An exposed strand flanked by helices and loops poses a double chemical problem: a binder has to replace the water around its backbone polar groups while also fitting the side chains on either side. The target here, a response regulator transcription factor from the Terrabacteria group, presented such a site to a 66-residue minibinder. All structures and binding outcomes below were computed predictions, and none was measured experimentally.

Target sequence: MSEDRQPLSAASSEKKGRPPPPIQVLIAESDSALGDLYREALEGNGWEVTVVADARSVLERFQQAPPTVLLLNTLPDSDPVTVVEQVRSMPGTQDVVIVVLYDSMDRVDVQRLAGLDVQAWLSKTRATREQLAETVRGLVAGGTRAGARDQT

Starting binder: SLNKDDVWIIYLFIKDGDNIIAKLTVEAKDGSTYTAEGKVPLKDIKNSEDMDEIAEKLFKKILEQQ

In the starting model, the binder's first strand paired with the target backbone, Y11 with S123, F13 with W121 and K15 with Q119. A binder loop and the helix after it lay against target Y102, V110, Q111 and A114. Throughout, residues numbered above 100 belong to the target, and the rest to the binder.

Trial 1 made the edit L12A in the first strand, where leucine had rested on target L122 and T135. The variant ranked worse than the starting baseline. Alanine only grazed W121 and L122, suggesting that it was too short to cover this largely nonpolar patch.

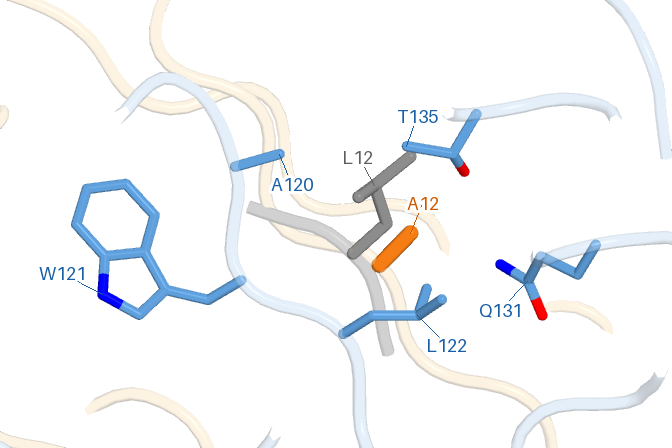
L12A near target L122 and T135, with the old side chain gray, the new one orange and target residues blue. The close-ups each come from a single predicted structure, whose polar contacts are dashed; only those that persist from model to model count as bonds in the text.

Trial 2, Y11F, removed the hydroxyl from a tyrosine that lay against target S123 and hydrogen-bonded with it. Predicted affinity was lower. Phenylalanine kept the packing and backbone pairing, but a further hydrogen bond to S123 disappeared, as did the salt bridge from binder K15 to target D117. The hydroxyl may therefore have been useful.

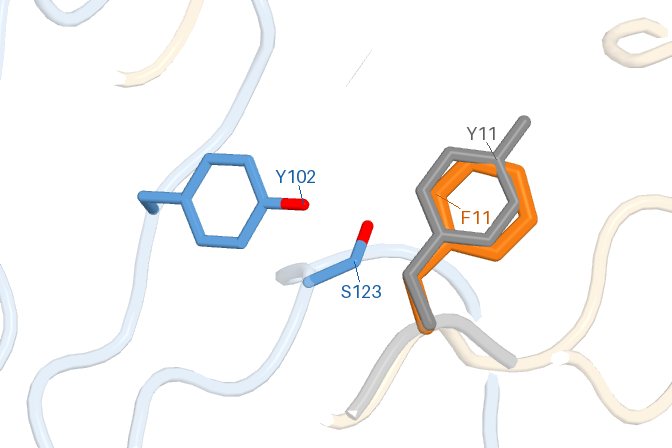
Y11F beside target Y102 and S123.

In trial 3, L42G replaced a loop leucine that touched target A114 and made a backbone hydrogen bond to Q111. The result was expected to be a weaker binder. Glycine scarcely reached Q111, and binder I45 also lost its bond to that residue. Lost packing and a looser loop probably outweighed the contacts gained elsewhere.

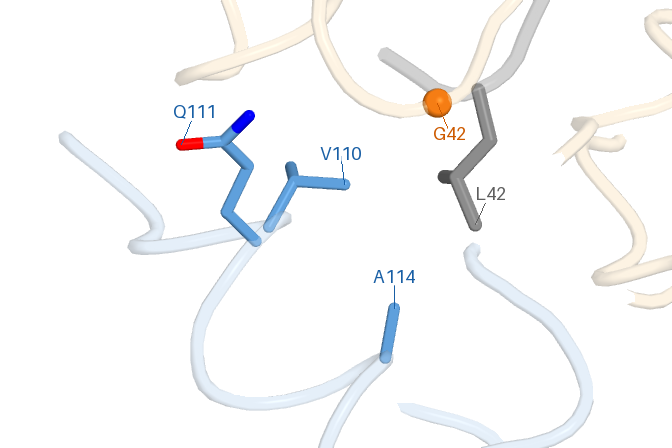
L42G with target V110, Q111 and A114.

Trial 4 tried L12M at the leucine covering target L122 and T135. It ranked worse. Methionine reached both residues, while binder K15 no longer leaned on target Q119; the local contacts offered no clear explanation.

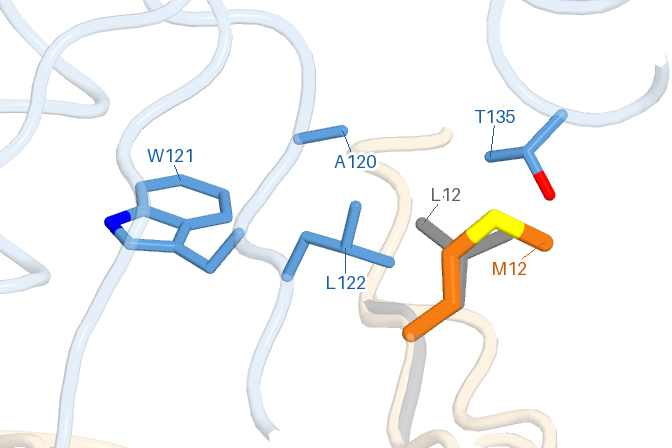
L12M among target A120, W121, L122 and T135.

Trial 5 introduced M51V in the binder helix, where methionine nestled among target Y102, V110 and W121. Predicted affinity was far lower. Valine met M105 instead, and binder K46 lost its backbone pairing with target V110. A short, branched side chain probably could not fill the space that methionine had occupied.

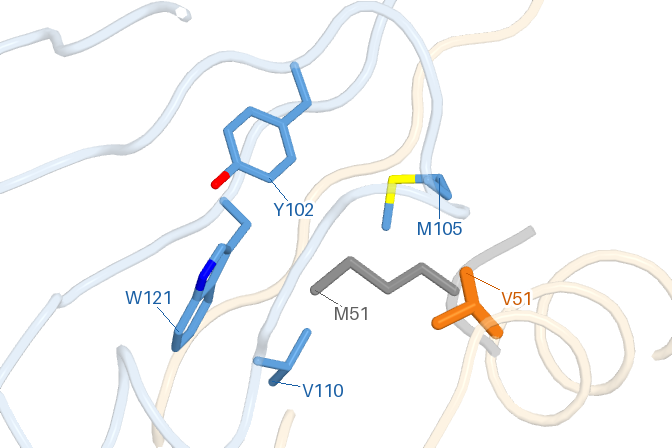
M51V with target Y102, M105, V110 and W121.

Trial 6, I9M, changed a strand residue that only brushed target S123 and T125. This variant ranked better and became the baseline. Methionine made only glancing contact with T125 and A127, so the contacts did not explain the gain.

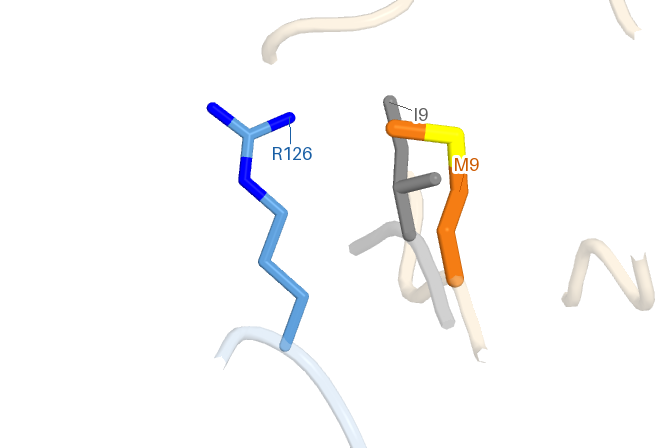
I9M near target R126.

Trial 7 combined L12K, F13M, I45Q and M51P. In the baseline, L12 covered target L122, T135 and L139, F13 paired with W121, I45 met V110 and Q111, and M51 sat among Y102, V110 and W121. The combination ranked far worse, and the binder could not be placed reliably. A charge on a nonpolar patch and a proline in a helix were plausible causes, though neither was isolated.

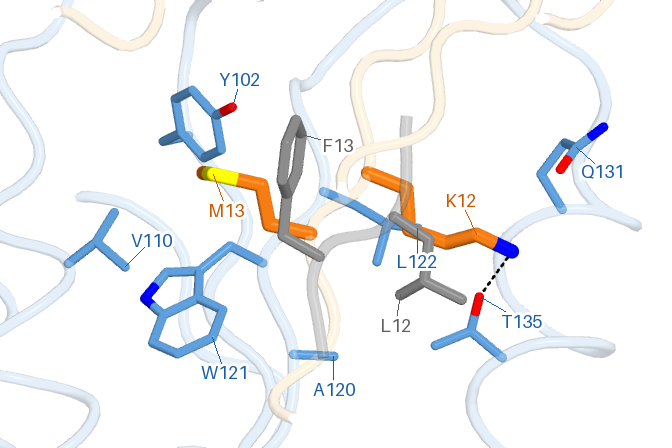
F13M and L12K with target Y102, W121, L122 and T135.

Trial 8 made N47T at a loop asparagine on the fringe of target V108 and V110. The edit was predicted to stabilize the complex and was carried forward. Threonine settled against target R107, and new backbone bonds joined binder K46 to Q111 and binder S48 to V108, although M51 lost contact with Y102. The branched side chain may have favored a loop shape suited to backbone pairing.

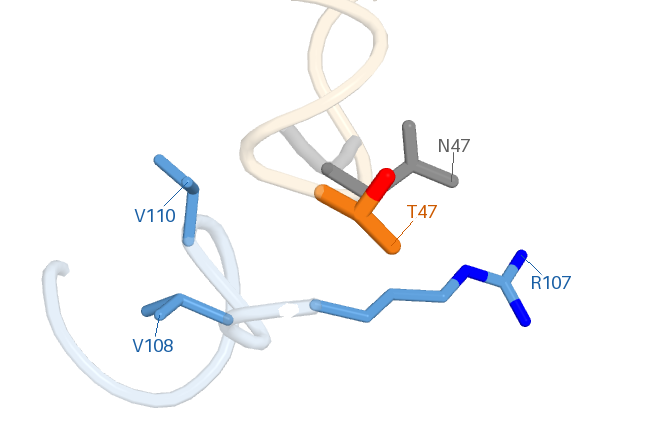
N47T beside target R107, V108 and V110.

Trial 9 brought together F13L, I14M, I45V and A55R. Beforehand, F13 paired with and lay against target W121, I14 skimmed Q119 and A120, I45 engaged V110 and Q111, and A55 in the helix had no lasting target contact. Predicted affinity was higher, and all four edits entered the baseline.

L13 kept the W121 interactions and added Y102, M14 reached L139, V45 preserved the loop contacts, and R55 just brushed S123 and T125. Binder M9 also engaged target T125, while T47 let go of R107. Better nonpolar fit along the strand was a reasonable explanation, but this trial alone could not divide the credit.

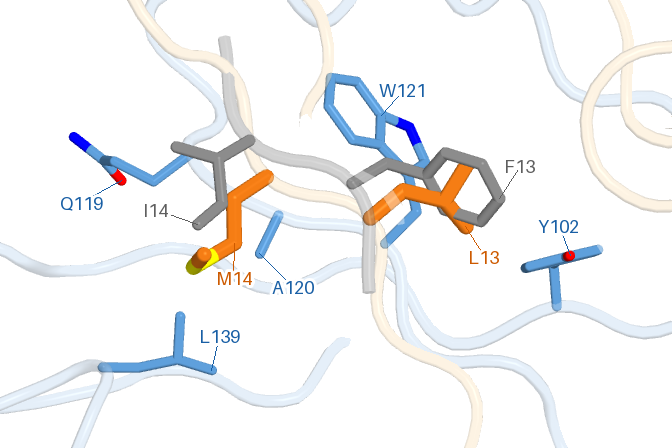
F13L and I14M with target Y102, W121 and L139.

Trial 10, L13R, replaced the leucine lying against target Y102 and W121. It ranked far worse. The binder shifted, with arginine contacting A114, Q119 and W121 and its backbone pairing with Q119 in place of W121. The long, charged side chain seemed unsuited to the aromatic site and may have pushed the strand out of register.

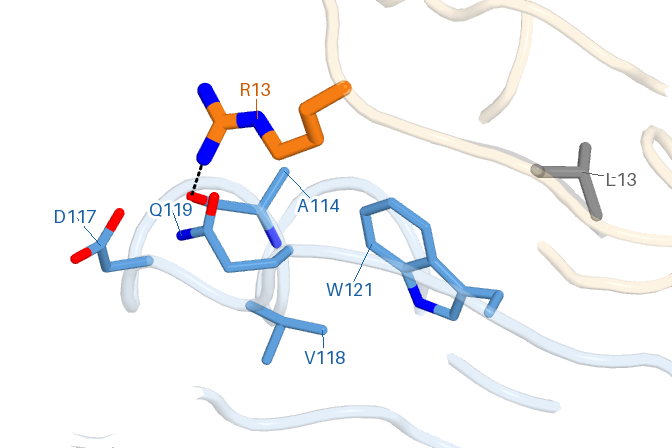
L13R in superimposed binders, with target A114, Q119 and W121.

Trial 11 used E27D to shorten a second-strand glutamate that had little contact with target T128 and Q131. Predicted affinity was essentially unchanged, and the baseline kept E27. Aspartate hydrogen-bonded to Q131, but such a peripheral bond may have done little more than replace one to water.

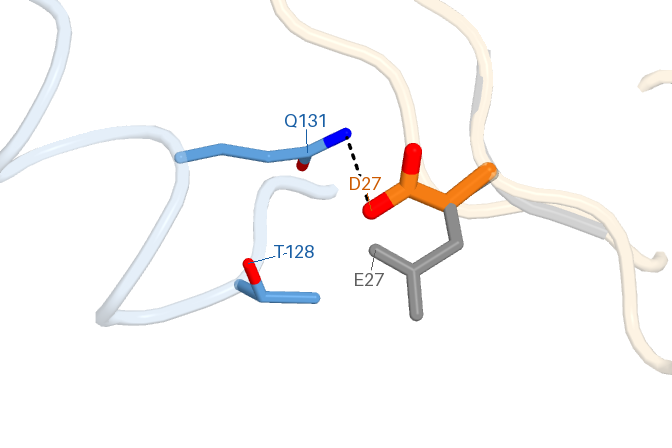
E27D near target T128 and Q131.

Trial 12 combined D5S, I10P, Y11H and E27K. I10 had been bedded against target L122, A127, Q131, L132 and T135, and Y11 paired with S123, while D5 grazed R126 and E27 grazed T128 and Q131. The variant was expected to be a much weaker binder. H11 kept the backbone pairing, but P10 hardly touched the target, and S5 and K27 had no steady contacts. Proline, which lacks a backbone NH and suits strands poorly, was a likely but unproven cause.

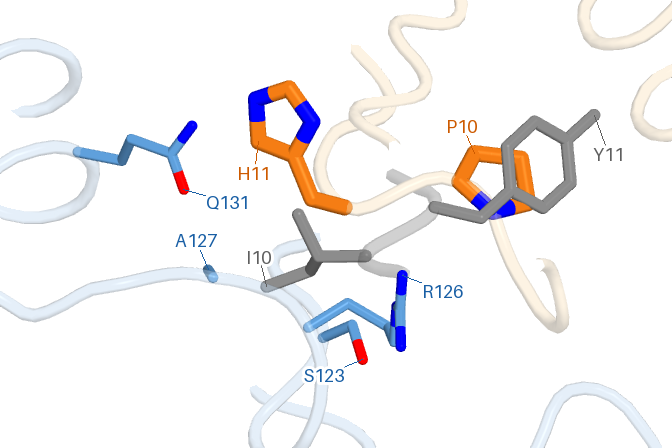
I10P and Y11H in superimposed binders, with target S123, R126, A127 and Q131.

Trial 13, L13F, restored the starting residue where leucine contacted target Y102 and W121. The edit was predicted to destabilize the complex greatly. Phenylalanine held W121 but not Y102, and binder M9 lost its contacts with target T125. This single reversal showed that leucine mattered in this baseline, perhaps because a rigid ring fitted less well beside the two target aromatics.

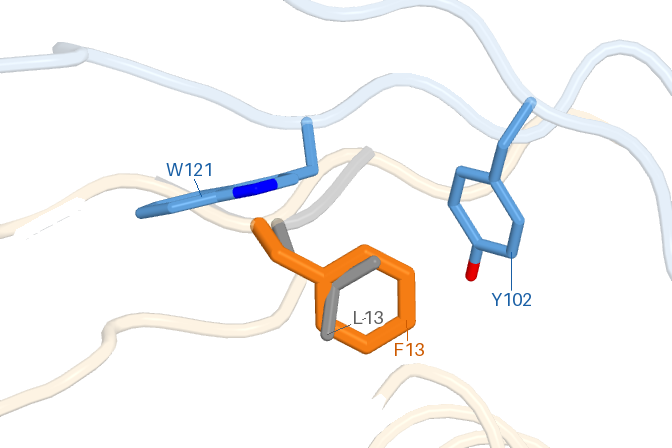
L13F beside target Y102 and W121.

Trial 14 made L12R at the leucine spanning target L122, T135 and L139. Predicted affinity was much lower. Arginine retained only L139, and neighboring binder L13 lost target Y102. The patch probably offered too little to compensate for taking a charge out of water.

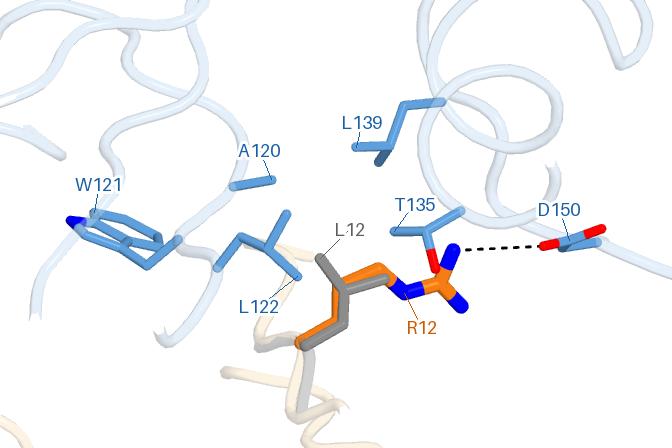
L12R with target L122, T135, L139 and D150.

Trial 15 joined W8D, I10F, L13F and I20L. W8 had lain along target R126, A127 and T128, I10 spanned the surface from L122 to T135, L13 met Y102 and W121, and I20 touched W121. The set ranked worse. D8 merely skimmed R126, F10 kept only L122 and Q131, F13 lost Y102, and L20 stayed on W121. Reduced packing was the likely cost, although the contacts did not explain why the setback was smaller than with L13F alone.

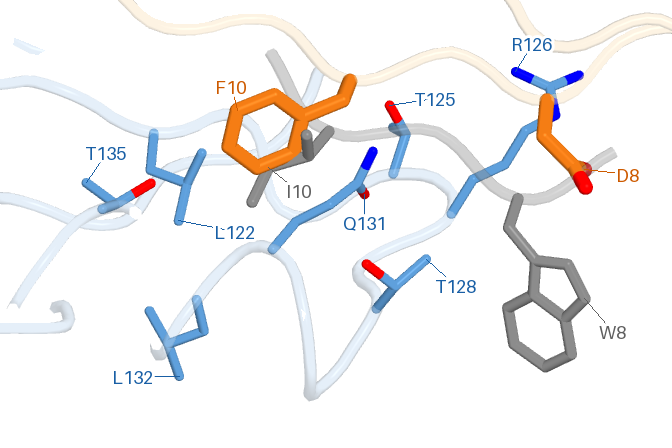
I10F and W8D with target L122, R126, T128 and Q131.

Trial 16 applied L12M to the current baseline, whose leucine covered target L122, T135 and L139. It ranked about level, and leucine stayed. Methionine kept those contacts and added A120. Set beside trial 4, this suggested that tolerance for a more flexible nonpolar chain depended on the surrounding design.

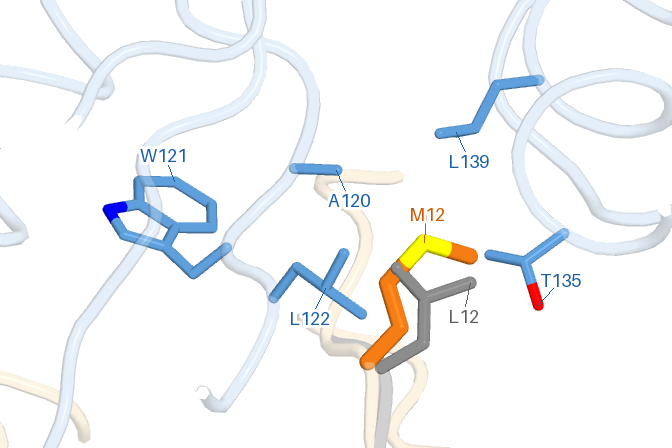
L12M with target A120, L122, T135 and L139.

Trial 17 combined Y11H, L12W, K15F and K43V. Y11 had paired with target S123, L12 covered L122, T135 and L139, K15 bonded to the backbones of A114 and Q119, and loop residue K43 lightly touched Q111. The variant ranked far worse, and no dependable binding arrangement emerged. Crowding at position 12 or lost hydrogen bonding at position 15 could have contributed, but the edits could not be separated.

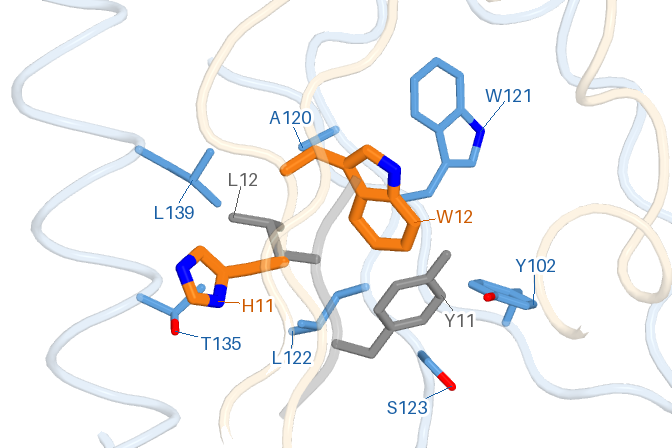
L12W and Y11H in superimposed binders, with target L122, S123, T135 and L139.

The best design overall came from trial 9 and carried I9M, F13L, I14M, I45V, N47T and A55R. It ranked far better than the start, and its interface was predicted with confidence.

Final binder: SLNKDDVWMIYLLMKDGDNIIAKLTVEAKDGSTYTAEGKVPLKDVKTSEDMDEIREKLFKKILEQQ

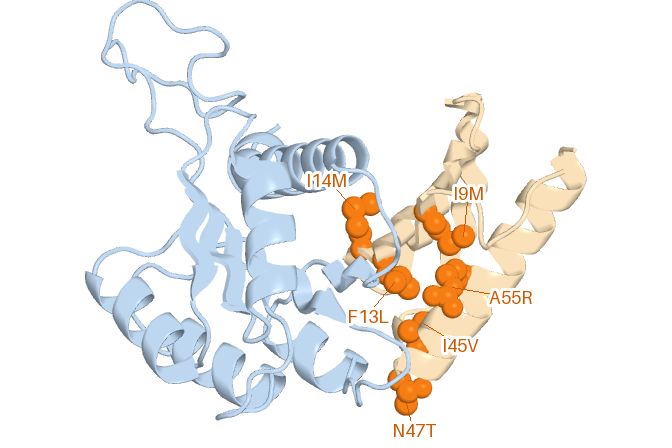
The whole final complex, with the target pale blue, the binder pale orange and side chains that differ from the start as orange spheres.

The predictions favored a binder strand whose backbone paired at positions 9, 11, 13 and 15 with target R126, S123, W121 and Q119. Along it, they preferred leucine at 12 for the L122, T135 and L139 patch, with methionine at best its equal, and leucine at 13 against Y102 and W121. Tyrosine was favored over phenylalanine at 11, and methionine over isoleucine at 9. Binder W8, I10 and M14 supplied further nonpolar packing, though none was tested alone.

Away from the strand, the predictions favored leucine at 42 against target A114, threonine at 47 in the loop, and a long nonpolar methionine at 51 reaching Y102, V110 and W121. They argued against shrinking positions 12, 42 or 51, placing arginine at 12 or 13, and returning phenylalanine to 13. Proline in the interface strand or helix also looked unfavorable, though only on the evidence of combined edits.